The starting design was a 94-residue minibinder that laid two helices against an Rrf2 family transcriptional regulator from the Terrabacteria group.

Target: MAIASRYTVALHILTLLSYTSERMHKYLTSDFIAKSVNTNPVFIRRILSSLSSAGLVQVRYGTGSGWCLAKEPAEITFLDVYEAVEQKKLFEYHHSTPNPVCPIGGNIQTSLESFYEEAEQAMKTNLSQSTIADLLLDTVQQSELRMNDNLPDIDK

Starting binder: SSEEEKKEREEVLKGFERLLEAFIEYFDLPKPEKNADGTPATPEDQKKRRKAREKAKKKVAKEFAEAKKLVKEFRKKRKKRQRRRRGGGGRRRR

Modelled complex:
């Protein structure tokens, strides 16, 4: 399933743009972003469209045109990103309505509703506590701990 | 101190900025063999482009080496602080 991949790529894009917009004052093309993510540029453009519709990124035109953040990194929560790229509820119910004559089948979806809502709210509460600024700091810290001795082949 | 560590981290961040800048410059250079419209580049343009790409690759390698030095210095200072907190055990995650 691509749901986690879409969300993860969105977080990657925003973290990269946070670094380039905030610290470097640079705008990035979708092709460069796709290179960083190592994925198809069409997929990147779809995600950027979703993020743009949610007011999280924008395109700047002119010399060095490209993408940048539309909000401060500290103002973009993980929840904002989740809601921008994930359109469905966290849990899905049965494809067909269960048999209403069965005591379990007739009642299981109603019973699951409160369990699912509680789990979804816990997730949303957690995602609202971290920001793109937090993710950038952690990502840089990981680089500081794990940078290897060899330059990767940048021609690939 | 917390403030001292923030300043040390800022130096590493500036190193990564220079590295990313060098990589962006390399990525934005035209390929040697073809023009933007897909037509073949002239032999003179191919030579110029190969030279420019080689220069940009050297800059990436230089900035990578500098960023690596900054990371090594940061790791050493972090290890010192961990030893001051009783026996240099690493940070643990749940």
């Amino acid at each position: 399933m691509a749901i986690a991949s879409r969300y993860t790529v969105a977080l990657h894009i925003l973290t990269l743009l946070s670094y380039t917009s905030e610290r470097m004052h640079k705008y990035l093309t979708s092709d460069f972003i796709a290179k960083s993510v190592n994925t198809n540029p069409v997929f990147i453009r779809r995600i950027l469209s979703s993020l743009s519709s949610a007011g999280l990124v924008q395109v700047r035109y002119g010399t060095g045109s490209g993408w940048c953040l539309a909000k401060e990194p500290a103002e973009i929560t993980f929840l904002d990103v989740y809601e921008a790229v994930e359109q469905k509820k966290l849990f899905e119910y049965h494809h067909s309505t269960p048999n209403p004559v069965c005591p379990i089948g007739g009642n299981i979806q109603t019973s699951l509703e409160s369990f699912y809502e509680e789990a979804e709210q816990a997730m949303k509460t957690n995602l609202s506590q971290s920001t793109i600024a937090d993710l950038l700091l952690d990502t840089v810290q990981q680089s500081e701990l794990r940078m290897n001795d060899n330059l990767p082949d940048i021609d690939k | 101190s917390s403030e001292e560590e923030k300043k040390e981290r800022e130096e590493v961040l500036k190193g990564f900025e220079r590295l990313l800048e060098a990589f962006i410059e390399y990525f934005d250079l035209p390929k040697p063999e073809k023009n933007a419209d897909g037509t073949p580049a002239t032999p003179e343009d191919q030579k110029k482009r190969r030279k420019a790409r080689e220069k940009a690759k050297k800059k990436v390698a230089k900035e990578f080496a500098e960023a690596k030095k900054l990371v090594k210095e940061f790791r050493k200072k972090r290890k010192k602080r961990q030893r001051r907190r009783r026996g240099g055990g690493g940070r643990r995650r749940r």

The binder's first helix covered target Y19, R23, M24 and F32, while its second followed the target's C-terminal stretch from E144 to D155. All structures and binding effects described here were computed, not measured. Each round altered the best design so far, called the reference.

## Round 1: E17D

Binder E17, in the first helix, touched target Y19 and M24 and formed a salt bridge with R23. Shortening it to aspartate was predicted to improve binding, and E17D entered the reference. D17 kept the bridge and hydrogen-bonded to Y19 but left M24, suggesting that a shorter acid fitted these polar partners better.

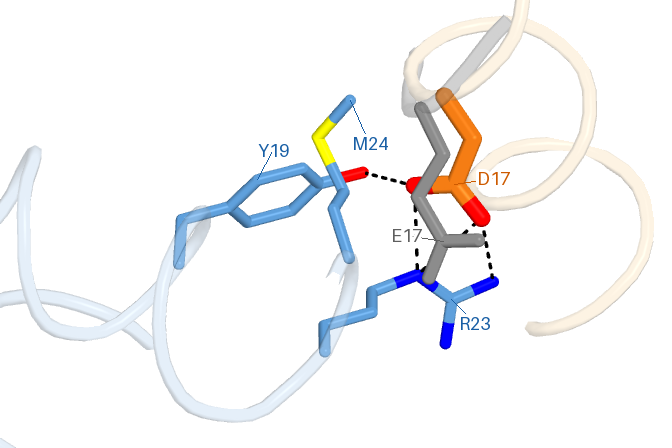
E17D beside target Y19, R23 and M24, with the old side chain gray, the new one orange and target residues blue. In every panel, a dashed line is a polar contact in that particular model; the text goes by what most predictions agree on, which may be fewer bonds.

## Round 2: R78Q

In the second helix, binder R78 only grazed target L145. Glutamine left the prediction essentially unchanged and was not kept. Q78 found no lasting contact, so this position probably contributed little.

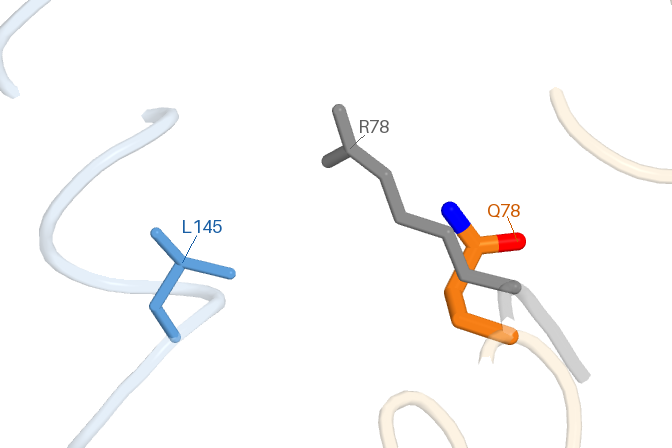
R78Q near target L145.

## Round 3: D17I/K57L

Binder D17 engaged target Y19 and R23, while K57, on the second helix, paired with target D155. The double substitution came out far behind in the prediction. No reliable bound arrangement emerged. Removing both salt bridges was a plausible cause, though their effects could not be separated.

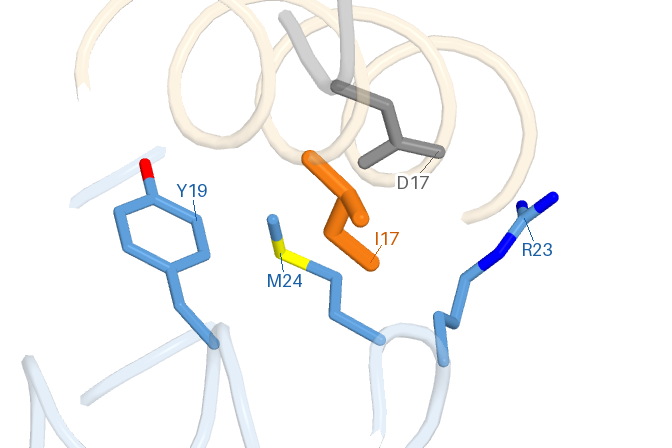
D17I with target Y19, R23 and M24.

## Round 4: E21Q

Binder E21, in the first helix, formed a salt bridge with target K26. Its amide counterpart came out level, and the reference stood. Q21 hydrogen-bonded to the same lysine, so the charge seemed dispensable.

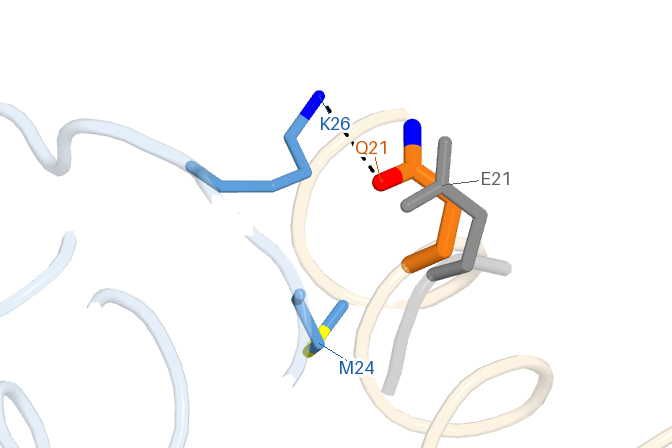
E21Q beside target M24 and K26.

## Round 5: L20E

From the first helix, binder L20 rested against target Y19 and M24. Glutamate was predicted to impair binding severely. The variant could not be placed with confidence, probably because burying a carboxylate against aromatic and methionine side chains costs hydration with little compensation.

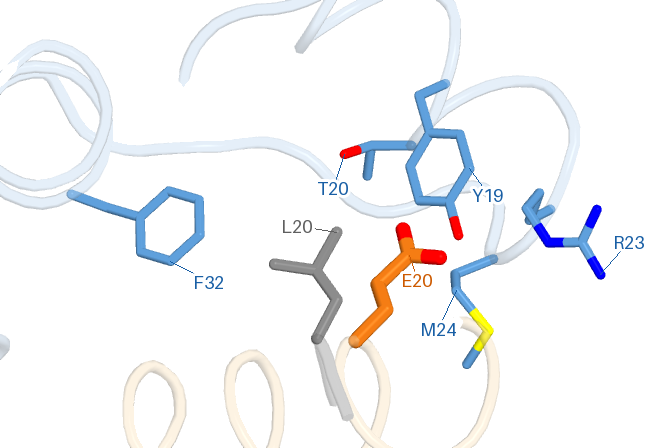
L20E among target Y19, M24 and F32.

## Round 6: L19F

Neighbouring binder L19 lay just within reach of target M147. Phenylalanine made no appreciable predicted difference and was set aside. Its ring reached target L151, but that extra packing apparently added little.

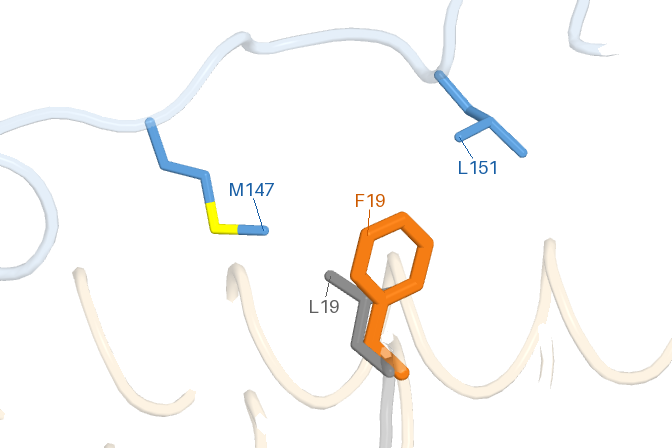
L19F near target M147 and L151.

## Round 7: F16Y/F74K

Binder F16 in the first helix leaned on target S143, and F74 in the second on target E144. Together the substitutions came out ahead in the prediction, and both were carried forward. Y16 added a hydrogen bond to S143, while K74 kept the packing against E144 and added a salt bridge. Either polar match might have helped; this round alone could not distinguish them.

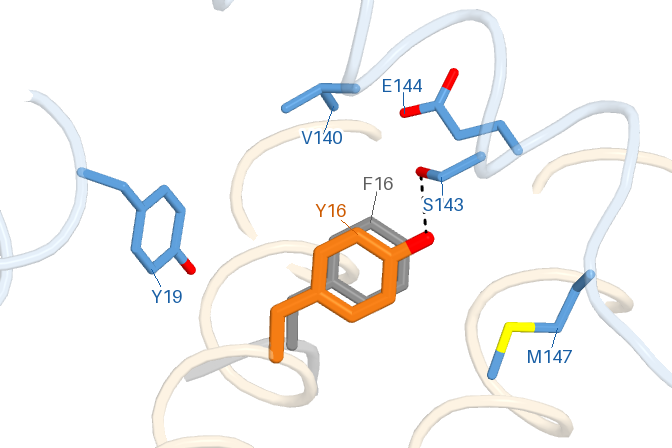
F16Y with target Y19, V140, S143, E144 and M147.

## Round 8: K74F

This substitution returned binder K74, the partner of target E144, to phenylalanine while retaining Y16. In the prediction it fell far behind the reference. F74 still touched E144 but could not pair with its charge. That pointed to the lysine as the likely source of the previous gain, and K74 stayed.

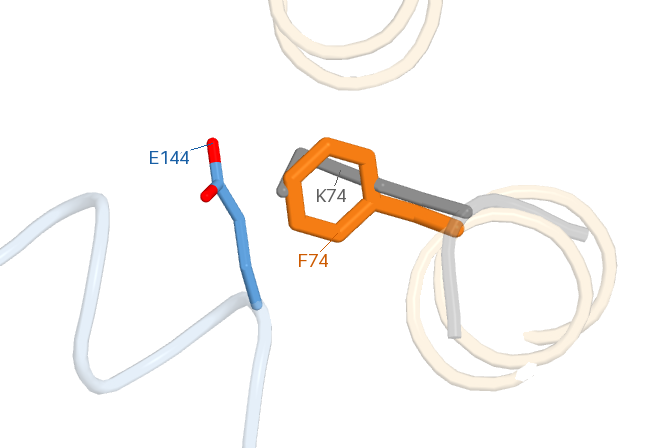
K74F against target E144.

## Round 9: I24M/K74Y

Binder I24, in the first helix, nestled against target L28 and F32, and K74 bridged to target E144. A large impairment of binding was predicted for the pair. The methionine touched target M24, K26 and F32, while the tyrosine met E144 without a salt bridge. Binder R9 also lost its bridge to E144. Given round 8, losing the lysine could have explained the drop, leaving the methionine's effect unknown.

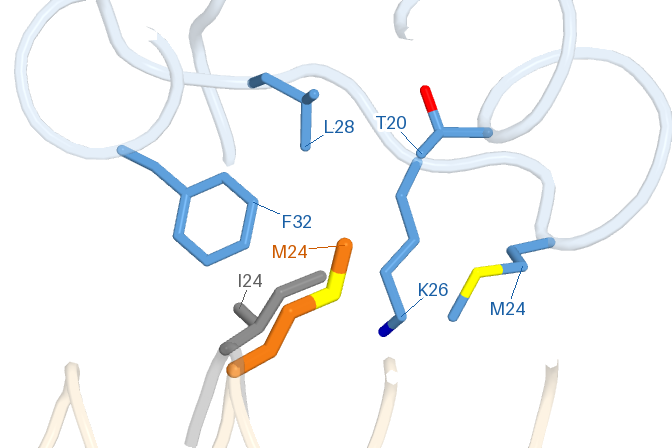
I24M among target M24, K26, L28 and F32.

## Round 10: F27Y

Binder F27, late in the first helix, contacted target D31, F32 and K35. Adding a hydroxyl was predicted to impair binding, so phenylalanine remained. Y27 hydrogen-bonded to the backbone of target I154 but lost D31, and contacts around binder Y16 shifted. The new bond may not have repaid the cost of desolvating and accommodating the hydroxyl.

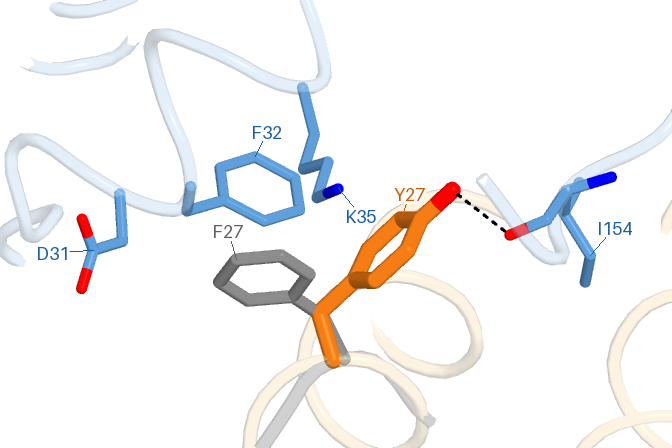
F27Y with target D31, F32, K35 and I154.

## Round 11: F64L/A67V

On the second helix, binder F64 spread across target loop residues M147, N148, N150, L151 and P152, while A67 brushed M147. This variant came out well behind, with a large predicted loss. L64 retained only L151, and V67 made no stable contact. Losing the broad aromatic surface seemed the likelier cause, although neither substitution was tested alone.

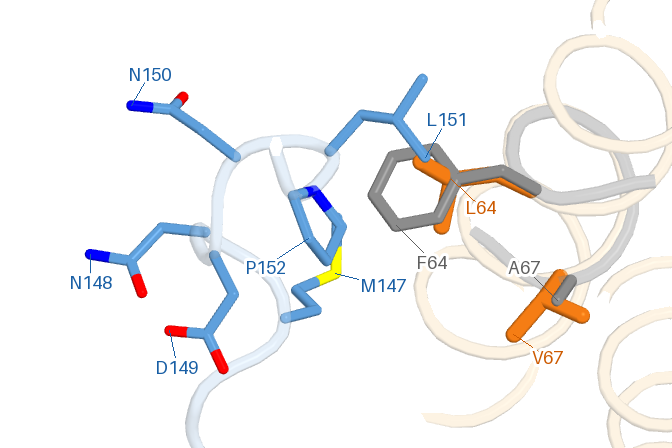
F64L/A67V along target residues M147 to P152.

## Round 12: K14R

Binder K14, in the first helix, had marginal contact with target R23. Predicted binding held steady with arginine, which was not adopted. R14 remained equally peripheral, consistent with a conservative exchange at the interface's edge.

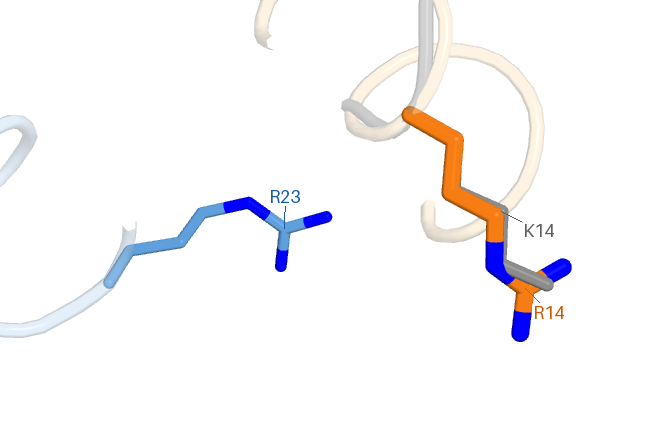
K14R near target R23.

## Round 13: F23L

Binder F23, in the first helix, sat against target F32, K35 and I154. Leucine came out ahead in the prediction and joined the reference. L23 kept F32 and I154 while releasing K35, and binder D17 gained packing against target Y19. The smaller hydrophobe may have let the helix settle better, though the contacts did not establish this.

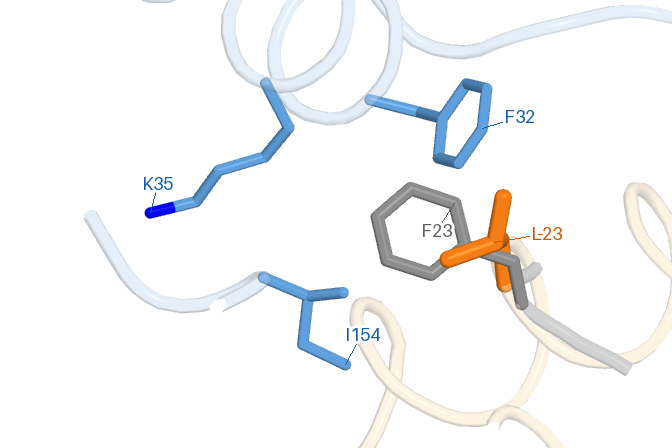
F23L beside target F32, K35 and I154.

## Round 14: D17E

Binder D17 now packed against and hydrogen-bonded to target Y19, besides bridging to R23. Restoring glutamate was predicted to impair binding. E17 kept the bridge and regained target M24 but lacked the hydrogen bond. As in round 1, the shorter acid appeared to offer better geometry, and it stayed.

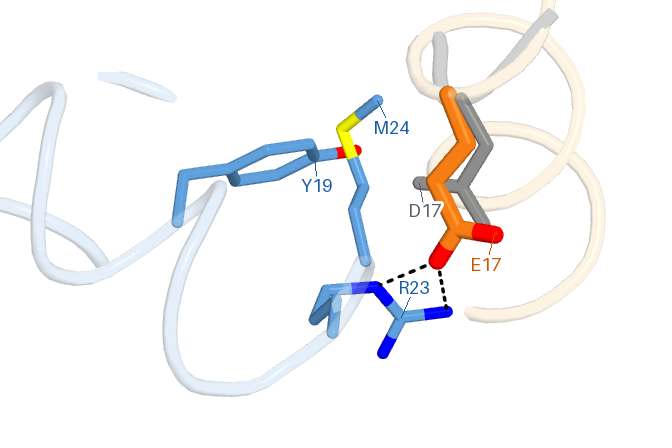
D17E with target Y19, R23 and M24.

## Round 15: E21L

In this reference, binder E21 lay against target M24 and K26 without a salt bridge. The prediction was about the same with leucine, so glutamate remained. L21 touched the same residues, reinforcing the impression of a tolerant position.

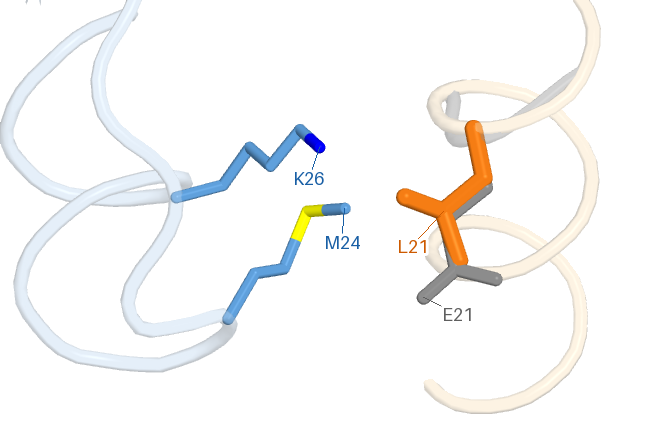
E21L beside target M24 and K26.

## Round 16: L23K

Binder L23 contacted both target F32 and I154. With lysine there, the design came out behind in the prediction and was dropped. K23 scarcely reached either residue, and binder F27 also lost I154. A charged tip probably suited this nonpolar patch poorly.

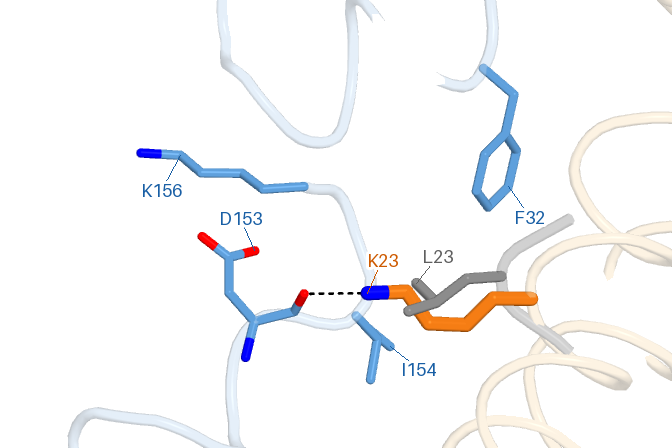
L23K near target F32 and I154.

## The resulting design

The best design carried E17D/F16Y/F74K/F23L. It came out far ahead of the start in the prediction, with a confidently modelled interface.

Final binder: SSEEEKKEREEVLKGYDRLLEALIEYFDLPKPEKNADGTPATPEDQKKRRKAREKAKKKVAKEFAEAKKLVKEKRKKRKKRQRRRRGGGGRRRR

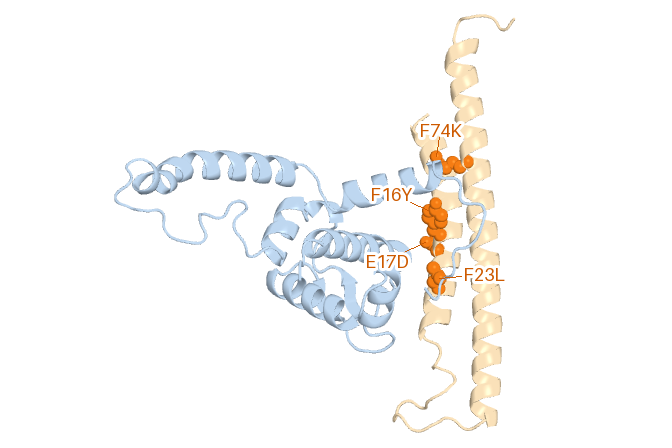
The final complex, with the target pale blue, the binder pale orange and side chains differing from the start as orange spheres.

## What the target wanted

The predictions favored a hydrophobic contact surface supported by well-placed charges. On the polar side, they preferred a short acid at binder position 17, facing target Y19 and R23, and lysine at 74, facing target E144. Binder Y16 hydrogen-bonded to target S143 and binder K57 paired with target D155, but neither was shown to help independently.

For packing, they favored leucine at binder position 20 against target Y19 and M24, and leucine over phenylalanine at 23 against target F32 and I154. Phenylalanine suited binder position 27 beside target F32, and probably 64 along the target loop around L151. Binder positions 14, 19, 21 and 78 tolerated the substitutions tried without benefiting.

The changes to avoid in the binder, by these predictions, were charge in place of the leucines at 20 and 23, a longer acid at 17, a hydroxyl at 27, an aromatic ring at 74, and hydrophobic replacement of 17 and 57 together.